Client: The target is a DUF5071 domain-containing protein from Gammaproteobacteria.

Target sequence: MKKQQSGCGSGSVKGFSTGSLYGIYTMRLVPVDKFDDEACENMMAASNEDLVPYIDDLLECLQDLNWPIAGPVSERLSTLGVELVKPVLDVLNSDDDVWKYWIVSHFLYQVEKEVFQLCRFKLNSIKLHPTKGEVEEEVHDVVCELLLARKTA

Starting minibinder: PEPRLADILRRFREGEPLSEDELTRLFLDGDLFQEEFKALYRQLKRDYGDTPQFRAAVRERRRRFRQ

A model of the two together, with the target as the first chain:
């Protein structure tokens, strides 16, 4: 769609872009529901640099991997580098054990070796000292499986 | 007959009170925006997080993914 024709504010920035005045190329990069194929296609085509500001929003698409867009989002996002580390650790340090389950059981199998190694300390912490919620929501189980599966990253 | 999922979704969006059964149906089968799913999940965890039904619903979501 031709969203760029309104450089003076009409057709203003949609989604989570900065809304830069020098760029009329404002594309939605974060799907708004599980059928938002347009944003998913834009995300797949965008550069890694363009995706960095949206890592937190894209990780939220992985709160339930049964969504049709979750697979493509996970695969595309996993190709980013160390920019993933802080947002992933923020999830692992949170109280959202259902979200942790999906990140550990799927996304962290896909990330590059360097990213995984930088998260390993927190994963070992969960293995050794899981919270009650992490046990109940099977996060501890999938952390142990992940650490075995990726022993050499 | 079971209430239609669309009627449950409308009531959820309008802020009407829903039973655990109705919230669970939305959690498992509802066509929700991401912000709505997050709100639903928080409500289920807050109000019903210790119930067998909620734990079973989470396990069912995981089972569906593994299938």
């Amino acid at each position: 769609m031709k969203k760029q024709q309104s450089g003076c504010g009409s057709g203003s920035v949609k989604g989570f872009s900065t809304g830069s005045l020098y760029g009329i190329y404002t594309m939605r990069l974060v799907p708004v529901d599980k059928f938002d194929d347009e944003a998913c296609e834009n995300m797949m085509a965008a550069s890694n640099e363009d995706l960095v500001p949206y890592i937190d929003d894209l990780l939220e698409c992985l709160q339930d991997l049964n969504w049709p867009i979750a697979g493509p989002v996970s695969e595309r996002l996993s190709t980013l580098g160390v920019e993933l580390v802080k947002p992933v650790l923020d999830v692992l340090n949170s109280d959202d054990d259902v979200w942790k389950y999906w990140i550990v059981s799927h996304f962290l199998y896909q990330v590059e070796k360097e990213v995984f190694q930088l998260c390993r300390f927190k994963l070992n912490s969960i293995k050794l000292h899981p919270t009650k919620g992490e046990v109940e929501e099977e996060v501890h189980d999938v952390v142990c499986e992940l650490l075995l599966a990726r022993k050499t990253a | 007959p079971e209430p239609r999922l669309a009627d449950i979704l409308r009531r959820f969006r309008e802020g009407e009170p829903l039973s655990e059964d109705e919230l669970t149906r939305l959690f498992l089968d509802g066509d929700l925006f991401q912000e709505e799913f997050k709100a639903l999940y928080r409500q289920l965890k807050r109000d019903y997080g210790d119930t067998p039904q909620f734990r079973a619903a989470v396990r069912e979501r995981r089972r569906r993914f593994r299938q």

Consultant: Every structure and outcome here is a computed prediction, not a measurement.

Client: What does Phe33→Leu/Phe65→Glu do to the binder?

Consultant: The predicted effect is negative. Phe33, in a loop, rests against target Asp33, while Phe65 in helix 4 packs against target Leu65, Trp102 and His106. The mutant has no reliable placement. A carboxylate probably suits that largely nonpolar patch poorly, but either mutation could be responsible.

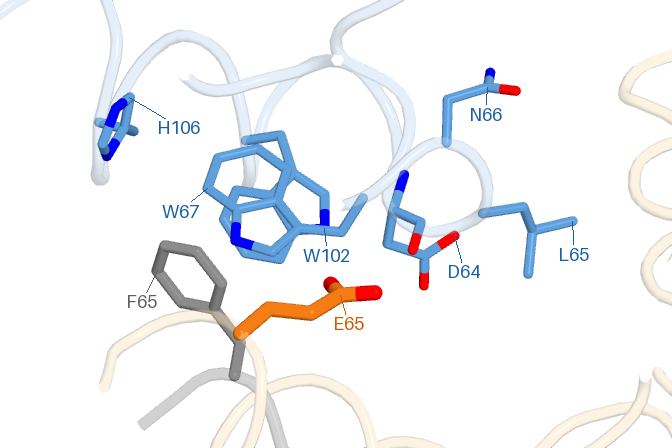
Phe65→Glu near target Leu65, Trp102 and His106, with the old side chain gray, the new one orange and target residues blue. Each close-up shows one of several predicted models, with close polar atoms joined by dashes; the discussion ignores those that don't recur across predictions.

Client: What about Arg62→Thr?

Consultant: This has a negative predicted effect too. Arg62, in helix 4, lies against target Tyr101 and Trp102, forms salt bridges with Glu137 and Glu138, and hydrogen-bonds to the Glu137 backbone. Threonine has neither the reach nor the charge, which may explain why the binding mode becomes uncertain.

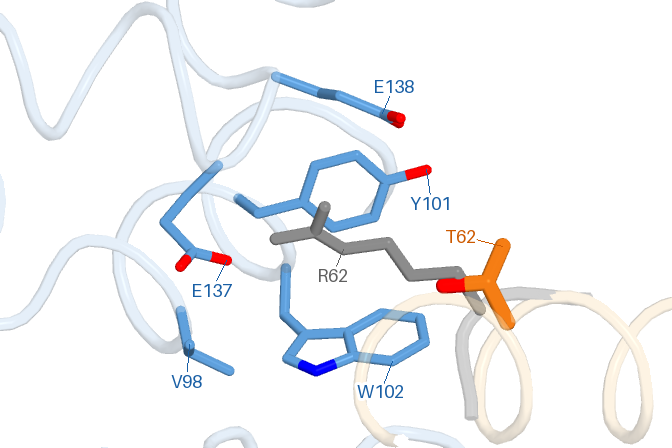
Arg62→Thr, laid onto the earlier pose, near target Tyr101, Trp102, Glu137 and Glu138.

Client: And Gln34→Ile/Glu35→Arg, in helix 3?

Consultant: The predicted effect is strongly positive, making this candidate the baseline. Gln34 touches target Cys61 and Trp67 and hydrogen-bonds to the Glu60 backbone. Isoleucine gives up that bond but packs against all three, plus Pro31, Val32 and Asp33, and its backbone bonds to that of Val32. Elsewhere, binder Lys45 gains a salt bridge to target Asp97, and binder Arg61 a hydrogen bond to the target's Gln63 backbone. Position 35 makes no lasting contact either way, so better nonpolar packing at 34 is a plausible cause, though the mutations are not separated.

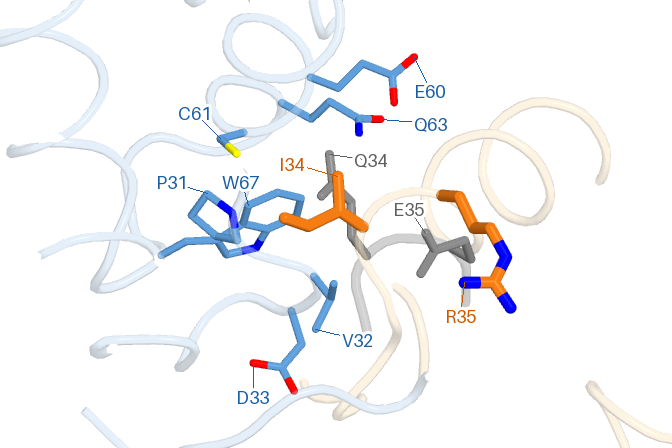
Gln34→Ile/Glu35→Arg with target Pro31, Val32, Glu60, Cys61 and Trp67.

Client: How does Ile34→Glu/Phe65→Leu compare with that baseline?

Consultant: Its predicted effect is strongly negative, and no dependable pose remains. Glutamate would bring negative charge into Ile34's pocket, beside target Glu60. Leucine would offer target Leu65, Asn66 and Trp102 less surface than the phenyl ring. Either could matter.

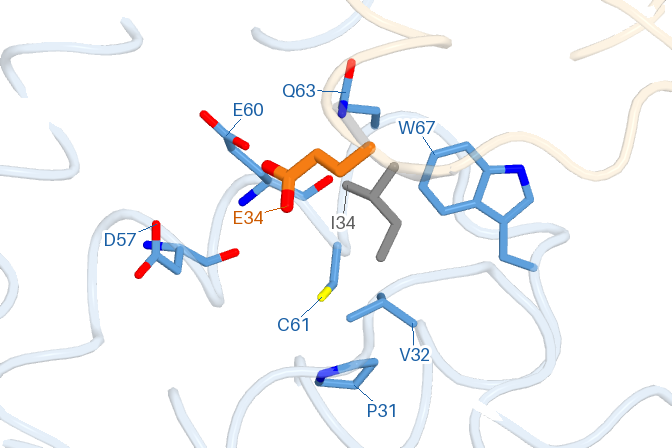
Ile34→Glu, laid onto the earlier pose, near target Val32, Glu60 and Trp67.

Client: What happens with Tyr41→Leu?

Consultant: A large negative effect is predicted. Tyr41, in helix 3, sits against target Asp96 and Val98, whereas the leucine variant cannot be placed confidently. Hydrophobicity alone seems insufficient, so the flat ring or its hydroxyl may be needed.

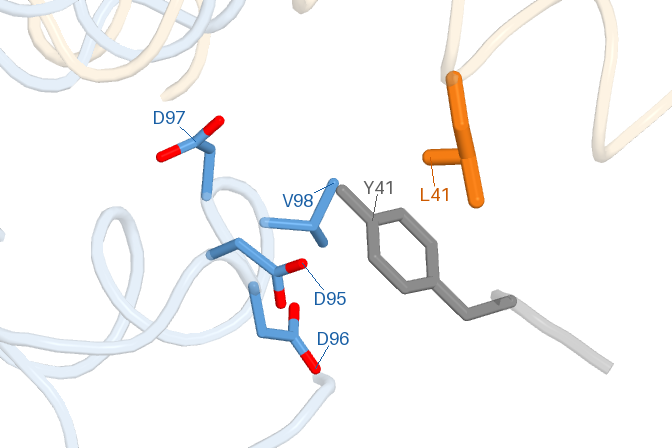
Tyr41→Leu, laid onto the earlier pose, near target Asp96 and Val98.

Client: And Lys45→Arg/Arg62→Ile?

Consultant: The predicted effect is sharply negative, leaving the pose unresolved. Arginine preserves the charge with which Lys45, in helix 3, pairs with target Asp97. Isoleucine cannot replace Arg62's salt bridges to target Glu137 and Glu138. Given the threonine result, position 62 is the likelier culprit.

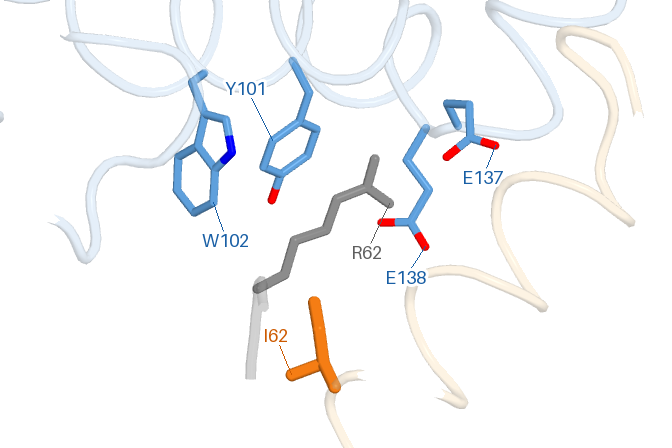
Arg62→Ile, laid onto the earlier pose, near target Tyr101, Glu137 and Glu138.

Client: How does Lys45→Asp/Asp50→Asn fare?

Consultant: It has a strongly negative predicted effect and no trustworthy pose. Asparagine removes a like charge from a binder loop near target Glu136, but aspartate at 45 would face target Asp97 with repulsion in place of a salt bridge. That reversal may outweigh any relief.

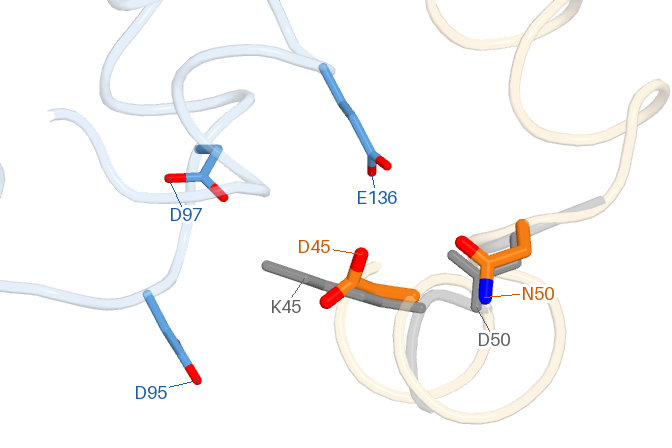
Lys45→Asp/Asp50→Asn, laid onto the earlier pose, near target Asp95, Asp97 and Glu136.

Client: What about Asp29→Ser/Ile34→Pro?

Consultant: The prediction is strongly negative. Asp29, in helix 2, only grazes target Lys34, while Ile34 packs extensively and bonds through its backbone to target Val32. Proline lacks an amide hydrogen and can distort a helix, so it is the more probable reason the pose becomes uncertain.

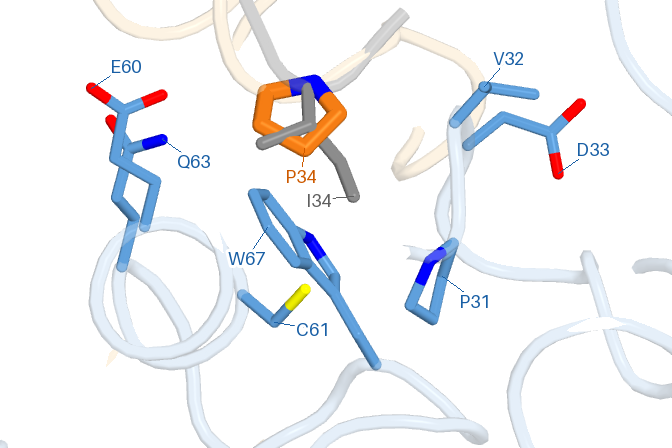
Ile34→Pro, laid onto the earlier pose, near target Pro31, Val32 and Trp67.

Client: And Leu32→Lys/Phe33→Lys, in the binder's loop?

Consultant: Here the predicted effect is very negative, with no settled placement. Leu32 merely brushes target Asp33 and Lys34, and Phe33 brushes target Val32 and Asp33. Such light contacts do not explain the result; the two nonpolar residues might support the binder's own fold.

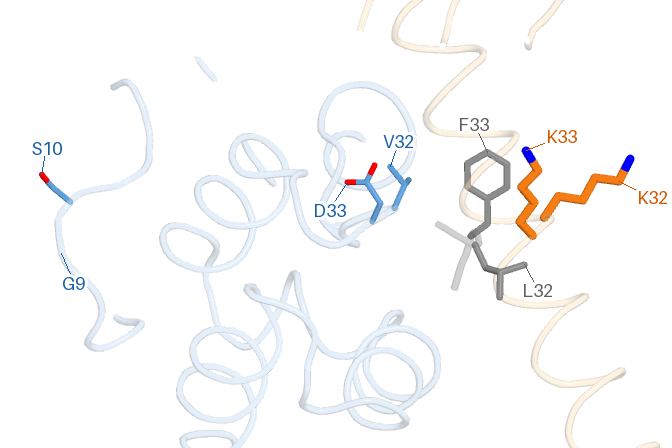
Leu32→Lys/Phe33→Lys with target Val32 and Asp33.

Client: What does Arg62→Asn do?

Consultant: Its predicted effect is strongly negative, and the pose is again unreliable. Asparagine can hydrogen-bond, but is short and neutral. Polarity apparently cannot substitute for a cation that extends past target Tyr101 and Trp102 to Glu137 and Glu138.

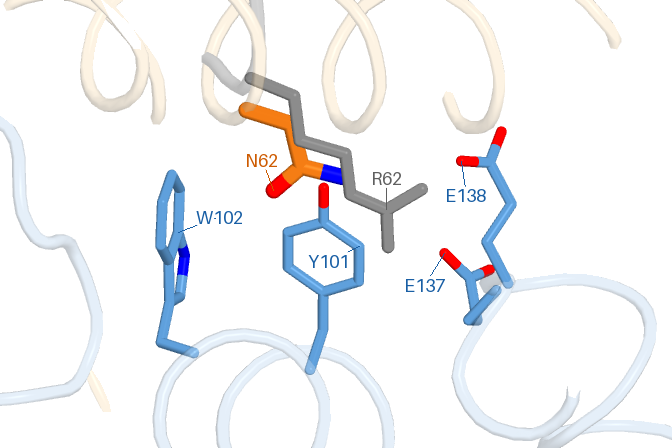
Arg62→Asn, laid onto the earlier pose, near target Tyr101, Trp102, Glu137 and Glu138.

Client: How about Asp31→Leu/Phe65→Tyr?

Consultant: The pair has a large negative predicted effect and yields no convincing pose. Asp31, in a loop, hardly meets target Lys34 and Phe35. Tyrosine retains Phe65's ring but adds a hydroxyl that may fit badly near target Leu65 and Trp102. Losing Asp31 could also disturb the binder's loop, so the cause stays open.

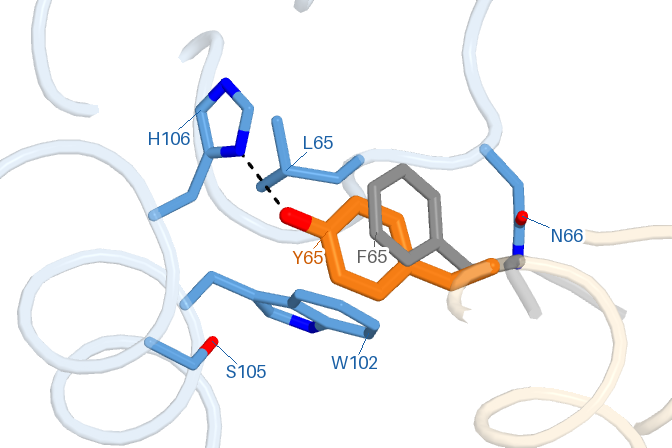
Phe65→Tyr near target Leu65, Asn66 and Trp102.

Client: And Val58→Lys?

Consultant: Strongly negative is the predicted effect. Val58, in helix 4, makes a compact nonpolar contact with target Val98. Lysine leaves the placement uncertain despite nearby target glutamates, perhaps because a long, charged side chain fits this spot poorly.

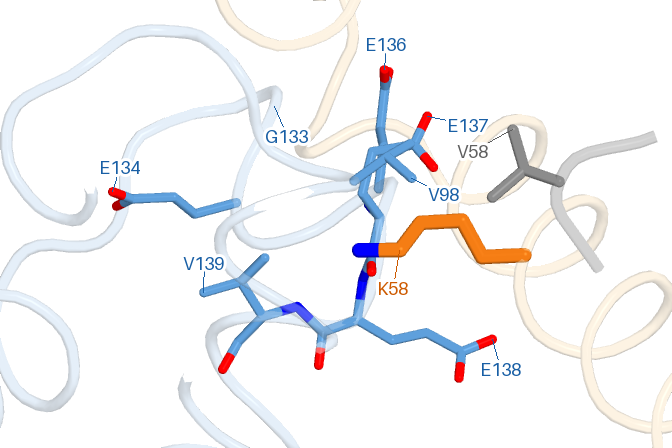
Val58→Lys, laid onto the earlier pose, near target Val98, Glu136 and Glu137.

Client: What about Lys45→Arg alone?

Consultant: The predicted effect is positive, and this becomes the baseline. Lysine pairs with target Asp97; arginine switches to Asp95, packing against it, forming a salt bridge and hydrogen-bonding to its backbone. The broad guanidinium group likely allows this richer interaction. It also points to Arg62→Ile as the liability in the earlier pair.

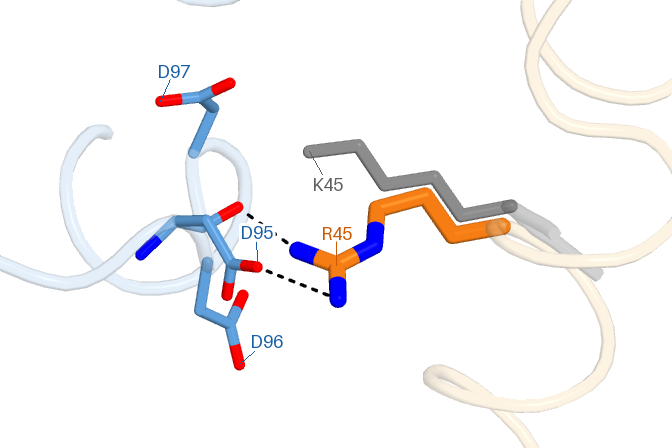
Lys45→Arg with target Asp95, Asp96 and Asp97.

Client: How does Arg62→Gly fare?

Consultant: A strongly negative effect is predicted, without a credible pose. In this baseline, Arg62 packs against target Tyr101 and Glu138 and still bridges to Glu137 and Glu138. Glycine removes the side chain and may loosen the helix. Like the other replacements here, it lacks length and charge.

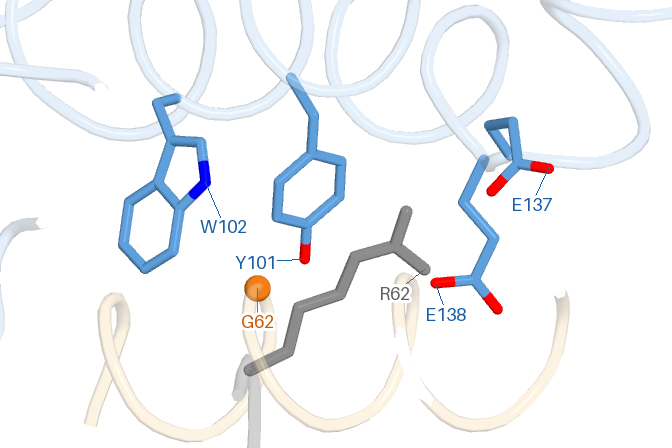
Arg62→Gly near target Tyr101, Glu137 and Glu138.

Client: And Ile34→Pro alone?

Consultant: The predicted effect is heavily negative, so proline is damaging even without Asp29→Ser. No firm pose emerges, probably because it compromises both the backbone bond to target Val32 and the packing against Pro31, Cys61 and Trp67.

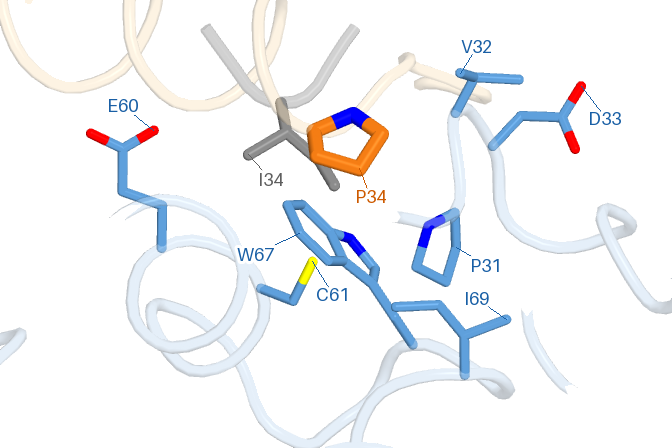
Ile34→Pro near target Pro31, Val32, Cys61 and Trp67.

Client: What does Lys38→Arg do?

Consultant: It has a positive predicted effect and is carried forward. Lys38, in helix 3, pairs with target Asp96 and touches Trp99. Arginine keeps the Trp99 contact, packs against and forms a salt bridge with Glu60 instead, and has a backbone hydrogen bond with Gln63. Its longer reach plausibly helps, even though binder Phe37 loses contact with target Gln63.

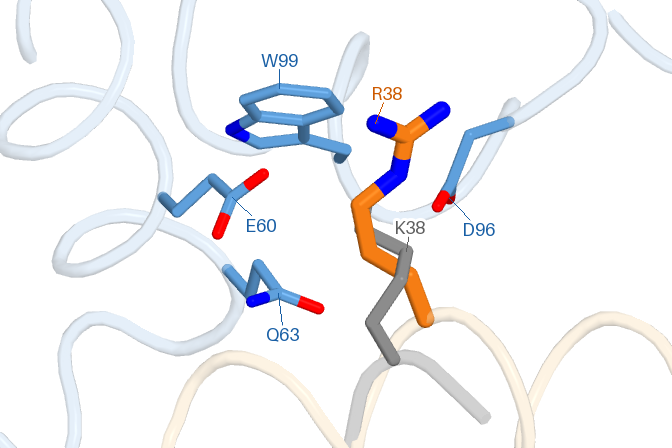
Lys38→Arg with target Glu60, Gln63, Asp96 and Trp99.

Client: Which design is best overall?

Consultant: The one carrying Gln34→Ile/Glu35→Arg/Lys38→Arg/Lys45→Arg. Its modelled interface is confident and rates far above the starting design's.

Final sequence: PEPRLADILRRFREGEPLSEDELTRLFLDGDLFIREFRALYRQLRRDYGDTPQFRAAVRERRRRFRQ

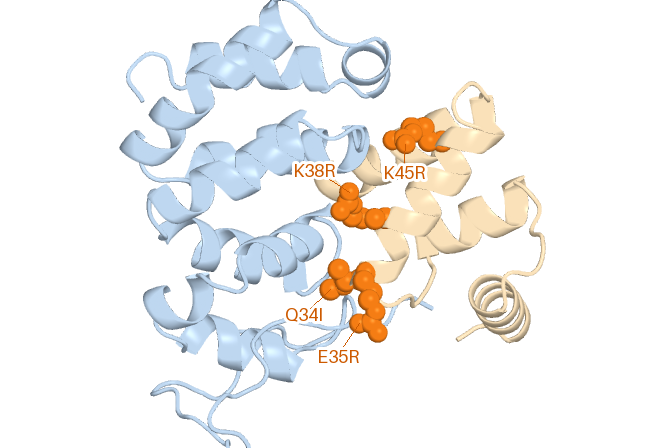
The final complex, with the target pale blue, the binder pale orange and side chains differing from the start as orange spheres.

Client: So what does this target want from a binder?

Consultant: The predictions favor nonpolar anchors flanked by arginines on helices 3 and 4. Ile34 fills the pocket around target Pro31, Val32, Cys61 and Trp67, aromatic Tyr41 and compact Val58 cover target Val98, and Phe65 meets target Leu65 and Trp102, although it is only mutated alongside other positions.

Long cations suit the acidic surroundings: binder Arg38 reaches target Glu60, Arg45 reaches Asp95, and Arg62 reaches Glu137 and Glu138. Binder Arg55 and Arg61, both untested, pair with target Glu136 and Asp64.

The predictions argue against shorter, neutral residues at 62, proline at 34, leucine at 41 and lysine at 58. Paired mutations also caution against acids at 34, 45 or 65, and against lysines at 32 and 33.